# Side-chain changes in a minibinder against antitoxin HicB

This site on antitoxin HicB from Lachnospiraceae poses a mixed chemical problem. Its strands, loops and helix present acidic side chains, aromatic rings and exposed backbone groups close together, and a binder has to compensate for the water it displaces from any polar group it buries.

Target sequence: MKNIMEYKDYLGSVEFSEEDEMFFGRVLGIHSLISYEDDNAKGLISDFHNSVDEYLKWCEGEERKAEKAYNR

Starting 89-residue minibinder: SREEVAEHFKEALGFNFGRRNVDPRIAQGAIDLAEERLLGLGDLSKASIKAALAKVEAFVLEEVKDDPKLAKRIRAMFLAAPDYVDDAN

A model of the two together, with the target as the first chain:
């Protein structure tokens, strides 16, 4: 088991902030910063999925080609 | 270039503030501050960029201090940024 999530062909990291007691991460392998966070694992997964969906909508609205992990 | 770095982070901040529903006036102030700090850097070192972004983080945290859940989300957002700095070049 890796500490990596996958959604719509994007990979996302999983990290924990002891100070704020929060899980967080970012989408890997692309130049754009797409980060997500929540105070529990279920919420982190949900926020990761939302962040990818929102990124895709943002790219569409900007007439911008969405990047793919590993520069696909 | 310094201008490319500034534009890159402005877009990143705009997207990430937007998805957390940060007040548009606060988000714009943070983006303007980021532009000012990044365009004024003497070098584009990782440390210099992180210091500029730390100023931006402090600005936003002061503006949202009465919303502790949002403040924690903002801190998490900026914790992810150091790895992102490596990708900006």
């Amino acid at each position: 088991m890796k500490n990596i999530m996958e959604y719509k062909d994007y990979l996302g990291s999983v990290e924990f902030s002891e100070e704020d007691e929060m899980f967080f991460g970012r989408v890997l392998g692309i130049h754009s910063l797409i980060s997500y966070e929540d105070d529990n694992a279920k919420g982190l997964i949900s926020d990761f999925h939302n962040s990818v969906d929102e990124y895709l909508k943002w790219c569409e609205g900007e007439e911008r080609k969405a990047e793919k992990a590993y520069n696909r | 270039s310094r201008e490319e770095v500034a534009e890159h982070f402005k877009e990143a901040l705009g997207f990430n503030f937007g998805r957390r529903n940060v007040d548009p006036r606060i988000a714009q102030g943070a983006i303007d501050l980021a532009e000012e700090r990044l365009l004024g850097l003497g070098d584009l070192s990782k440390a210099s960029i992180k210091a500029a972004l730390a100023k931006v983080e402090a600005f936003v945290l002061e503006e949202v201090k009465d919303d502790p859940k949002l403040a924690k989300r903002i801190r998490a957002m900026f914790l992810a940024a150091p790895d992102y700095v490596d990708d900006a070049n």

All structures and outcomes here were computed predictions, never checked by experiment. Each candidate was made from the template, meaning the best design up to that point, and compared with it. Every change refers to a binder position.

## N16L

Judged against the template, N16L conferred greatly diminished predicted binding. N16, in binder helix 1, had hydrogen-bonded to the backbone of target L33 and S35. Leucine cannot make such bonds and only grazed S35, while binder R20 also lost its bonds to that residue. The amide probably supported a wider polar network.

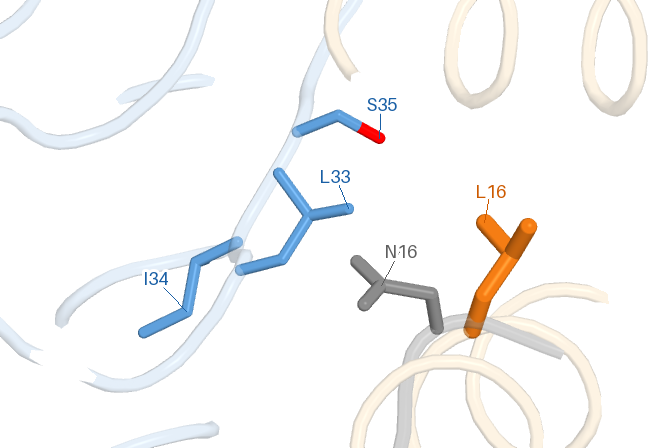
N16L beside target L33, I34 and S35, with the old side chain gray, the new one orange and target residues blue. Dashes in these pictures mark polar contacts in a single prediction; only those that persist from model to model count as bonds in the text.

## K55E

With K55E in the binder, predicted binding stayed about level. Neither side chain at this helix 3 position made lasting contact with the target, which may explain why reversing the charge mattered little. K55 stayed.

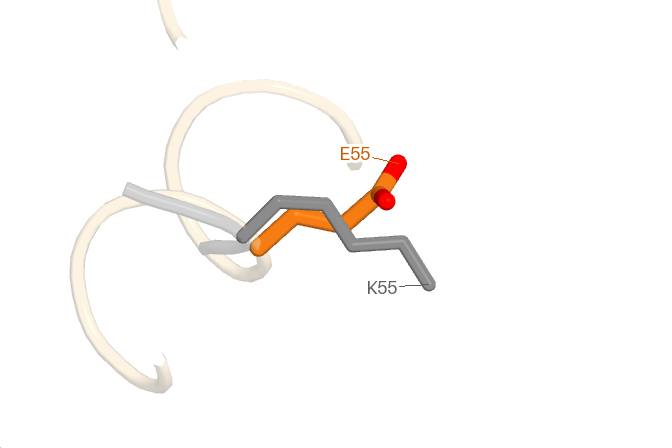
K55E, with no target residue near enough to draw.

## F15N

The F15N mutant had sharply diminished predicted binding. In helix 1, F15 had rested against target I34, E54, Y55 and W58, whereas asparagine only brushed S32 and W58. Binder N16, R19 and R20 lost polar contacts too, suggesting that the ring both buried surface and steadied its neighbours.

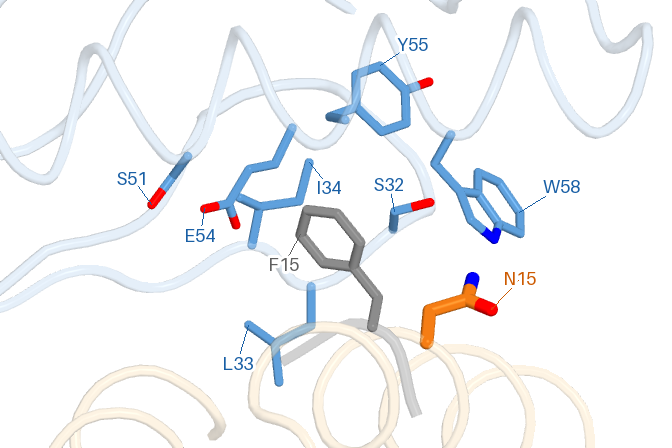
F15N among target I34, E54, Y55 and W58.

## Y84Q

The Y84Q change seemed to do little to predicted binding and was not kept. In helix 4, tyrosine had covered target S32 and L33. Glutamine instead lay against target R26 and hydrogen-bonded to it, apparently an even trade.

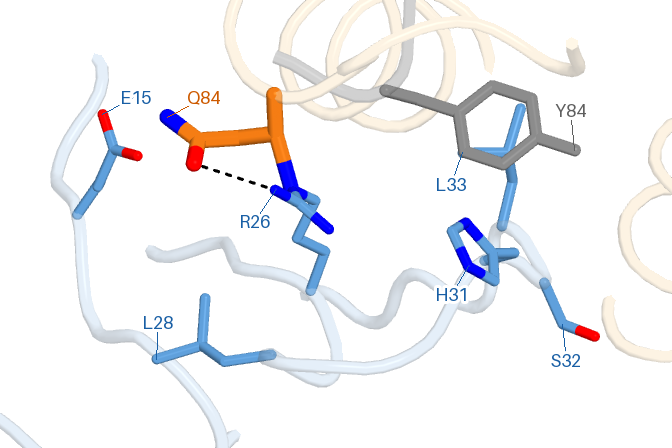
Y84Q near target R26, S32 and L33.

## R20S+K72S+A80Q

The R20S+K72S+A80Q variant was expected to bind far more weakly than the template. Serine removed binder R20's hydrogen bonds to target S35 and its salt bridge with E37. New hydrogen bonds, from S72 to target D20 and from Q80 to target R26, did not compensate. Losing R20 was a plausible cause, though it was not isolated.

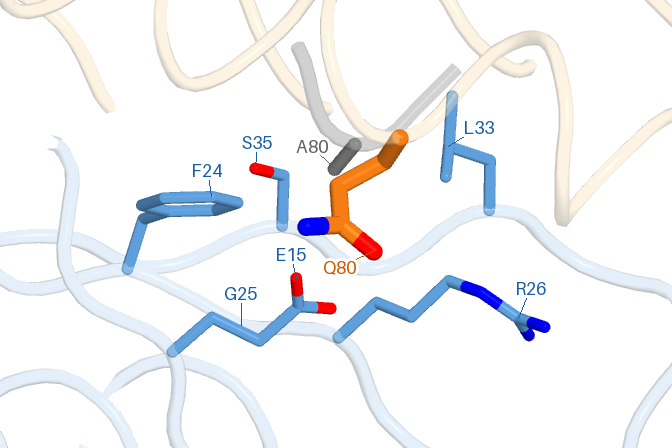
A80Q beside target F24, G25 and R26.

## R73N

R73N weakened predicted binding. From helix 4, arginine had formed salt bridges with target E37 and D47, but the shorter, neutral asparagine managed only a hydrogen bond to E37. Binder R20 picked up target D47 and let go of S35, so some of the cost may have been indirect.

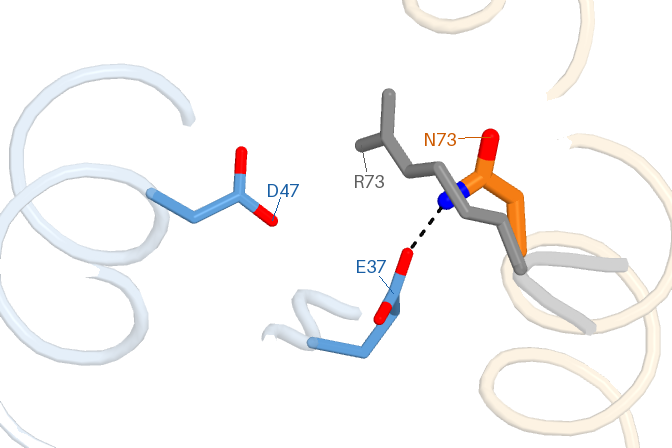
R73N with target E37 and D47.

## Y84L

Compared with the template, Y84L conferred no appreciable change in modelled binding and was set aside. Leucine kept contact with target L33 but gave up S32, and binder N16 gained packing against L33. The tyrosine ring appeared dispensable.

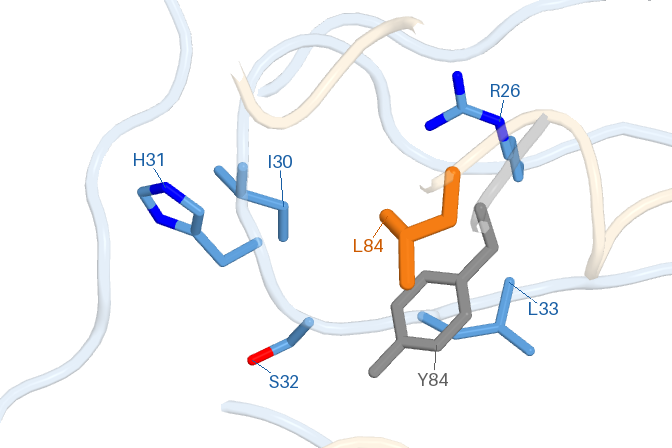
Y84L next to target S32 and L33.

## F15S

When F15S was made, predicted binding fell steeply. Serine abandoned the packing against target I34, E54, Y55 and W58 and scarcely reached S32. The binder shifted, and its N16, R19 and R20 again lost polar contacts. As with asparagine, a small polar group seemed unable to replace a broad hydrophobic face.

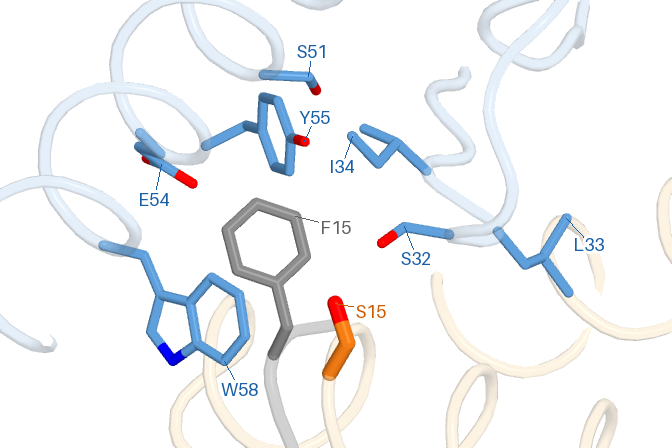
F15S with target S32, I34, Y55 and W58.

## R73H

For the R73H mutant, computed binding was diminished. Histidine touched target E37 and hydrogen-bonded to it, but the salt bridges from this position vanished, and binder R20 again traded target S35 for D47. Histidine is shorter than arginine and mostly neutral, so reach and charge were probably what it lacked.

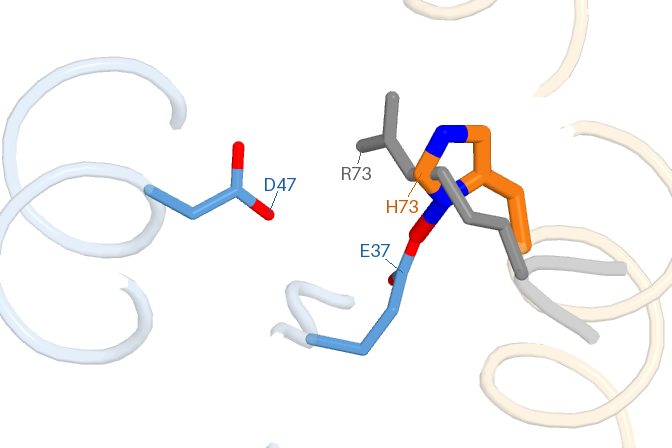
R73H with target E37 and D47.

## H8N+K72R+Y84M

Together, H8N+K72R+Y84M seemed to make little difference to predicted binding. Position 8 lost its hydrogen bond to the target H31 backbone. R72 bonded to the backbone of target D20 and E21 and paired with D39, while M84 preserved tyrosine's packing. Gains and losses may have cancelled, and the template stood.

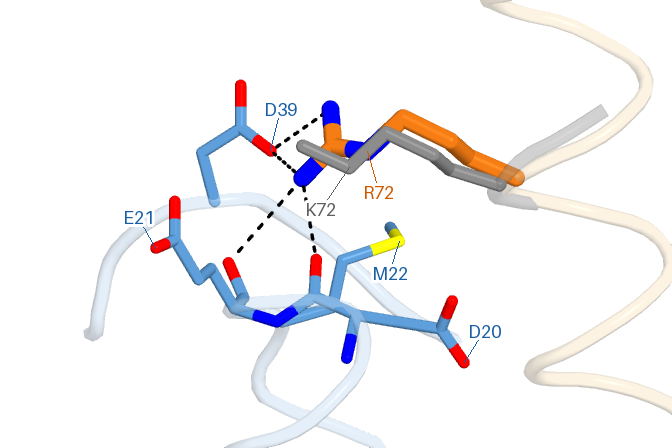
K72R near target D20, E21, M22 and D39.

## E11L

The E11L variant was expected to bind on par with the template and was not adopted. Leucine gave up a salt bridge from helix 1 to target R64 and only skimmed W58 and R64. Either that bridge contributed little, or a new one between binder K72 and target D39 offset it.

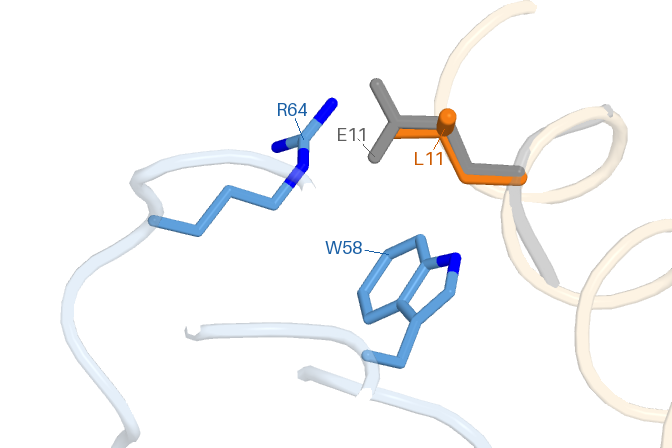
E11L beside target W58 and R64.

## S48N+A71S+D83N

S48N+A71S+D83N strengthened predicted binding and became the template. In helix 4, D83 had held a negative charge close to target E15, and the similarly sized but neutral asparagine hydrogen-bonded to E15 instead. Positions 48 and 71 had no persistent target contact before or after. Relief of repulsion was the likeliest explanation, although no candidate separated the changes.

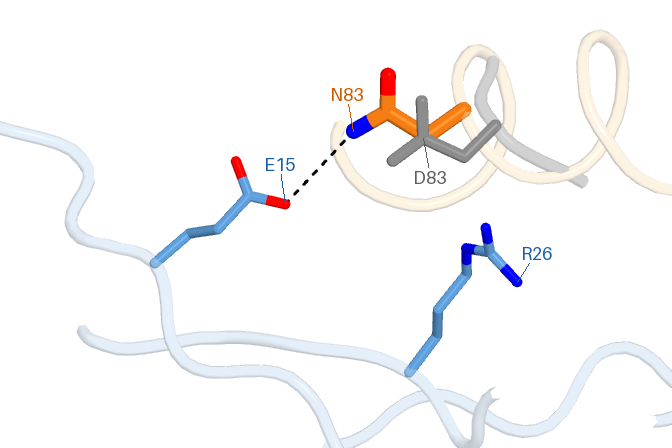
D83N with target E15 and R26.

## N16V+A80L+Y84L

Against the new template, N16V+A80L+Y84L conferred much poorer predicted binding. Valine touched target L33 but lost asparagine's backbone bonds. L80 settled against target F24, G25 and R26, while position 84 lost target R26 and H31. Hydrogen bonds from binder R20 to target S35 and from binder N83 to target E15 also disappeared. The resemblance to N16L cast suspicion on position 16 without proving it responsible.

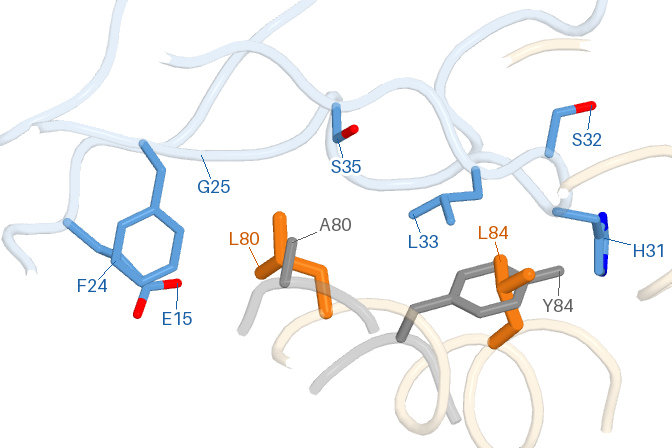
A80L+Y84L near target F24, G25, S32 and L33.

## E11R+R73P+Y84F

With E11R+R73P+Y84F, modelled binding dropped a long way. R11 paired with target E62 but sat near the like-charged R64, and F84 lacked tyrosine's hydrogen bond to target H31. Proline removed the salt bridges to target E37 and D47 and may have strained helix 4. That fitted the earlier losses at position 73, though any of these changes could have contributed.

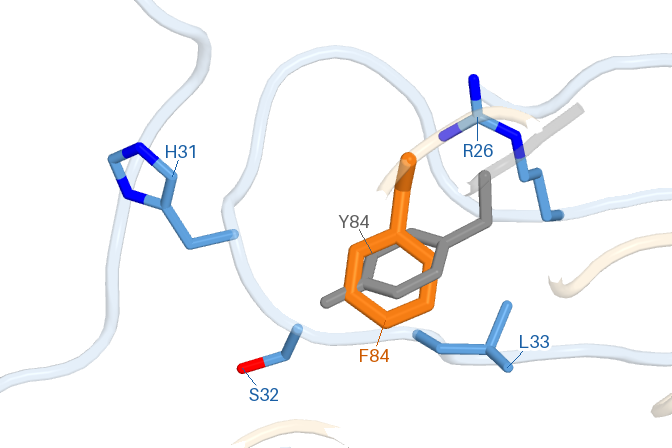
Y84F beside target R26, H31, S32 and L33.

## R37E+A76S+L79K

In the R37E+A76S+L79K mutant, predicted binding was roughly preserved. Binder position 37, in helix 2, made no stable target contact, and S76 met target E37 as alanine had. K79 retained target F24, touched S17 and paired with D20. The added salt bridge brought no evident net gain, and none of the changes was kept.

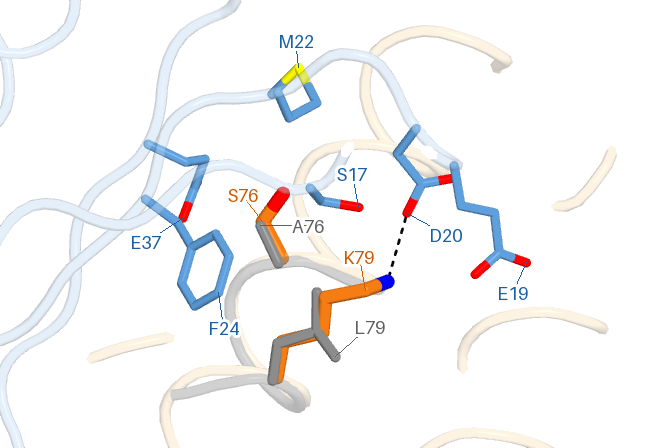
A76S+L79K with target S17, D20, F24 and E37.

## R19Q+R20S+A76W

The R19Q+R20S+A76W combination seemed to hurt predicted binding badly. The binder could not be placed reliably, leaving its new contacts unknown. In the template, R19 had paired with target D47 and E54, R20 with target E37, and both had bonded to the target S35 backbone. Lost charge, crowding by tryptophan, or both could have been responsible.

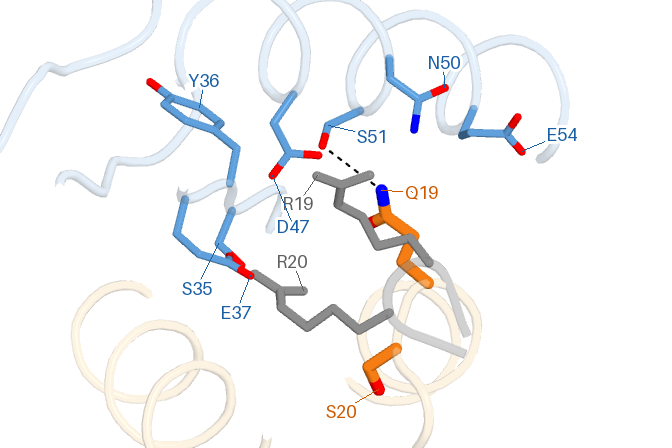
R19Q+R20S with target S35, E37, D47 and E54.

## G14K

The G14K variant was predicted to bind about as well as the template. Although next to binder F15, position 14 engaged no target residue consistently as either glycine or lysine, so the added charge apparently found no partner. Glycine stayed.

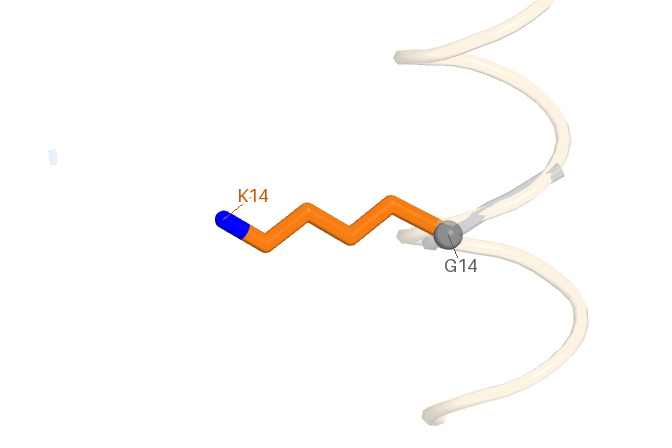
G14K, with no target residue within drawing range.

## A12L+R20D+A76I

A12L+R20D+A76I greatly weakened computed binding, and no trustworthy bound arrangement emerged. Aspartate put negative charge where arginine had paired with target E37, inviting repulsion. Binder A12 and A76 had sat by target L33 and E37 respectively, where larger side chains might not have fitted. These possibilities could not be separated.

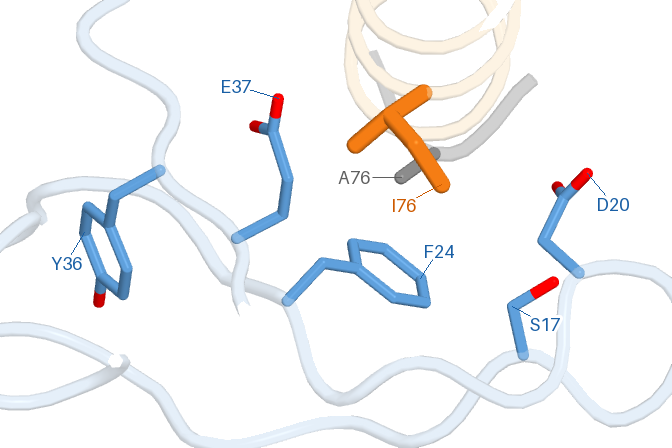
A76I near target F24, Y36 and E37.

## P82N

Judged against the template, P82N conferred improved predicted binding and was carried forward. Neither residue made sustained target contact, and binder Y84 lost its packing against target H31, so the contacts did not explain the gain. Replacing proline restores a backbone NH, which may have helped helix 4.

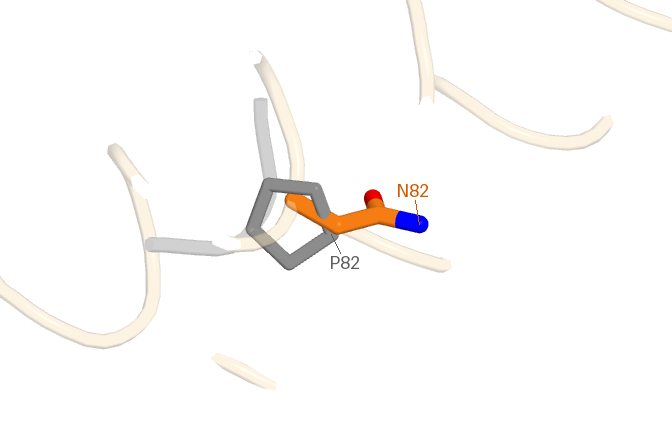
P82N, with no target residue close enough to show.

## The design with S48N+A71S+P82N+D83N

The best design overall carried S48N+A71S+P82N+D83N. It was predicted to bind far better than the starting design, with a confidently modelled interface.

Final sequence: SREEVAEHFKEALGFNFGRRNVDPRIAQGAIDLAEERLLGLGDLSKANIKAALAKVEAFVLEEVKDDPKLSKRIRAMFLAANNYVDDAN

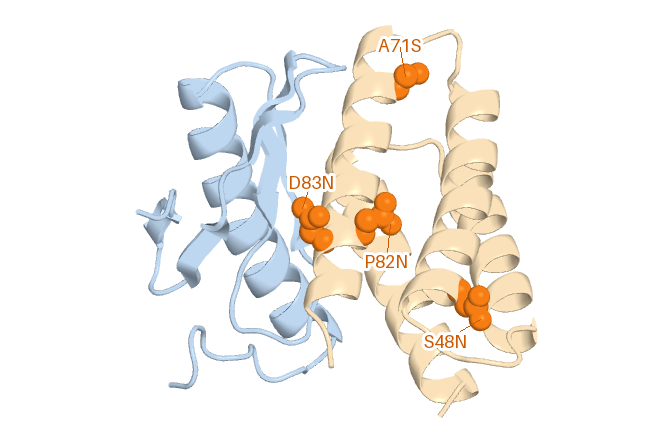
The final complex, with the target pale blue, the binder pale orange and the S48N+A71S+P82N+D83N side chains as orange spheres.

## What this target wants from a binder

The predictions favored an interface carried by binder helices 1 and 4. On helix 1, they favored a large hydrophobic ring at position 15, against target I34, Y55 and W58, and an amide at 16 to bond with the target L33 and S35 backbone. Arginines at 19, 20 and 73 matched the target's acidic E37, D47 and E54. That evidence was direct for R73, whereas R19 and R20 were changed only in combinations.

On helix 4, the predictions also preferred asparagine to proline at 82 and, less certainly, a neutral amide at 83 beside target E15. Binder positions 11, 14, 55 and 84 tolerated the single changes tried. The modelling argued against small polar residues at 15, aliphatic ones at 16 and loss of the interface arginines, and more tentatively against bulk at 76 or an acid facing target E15.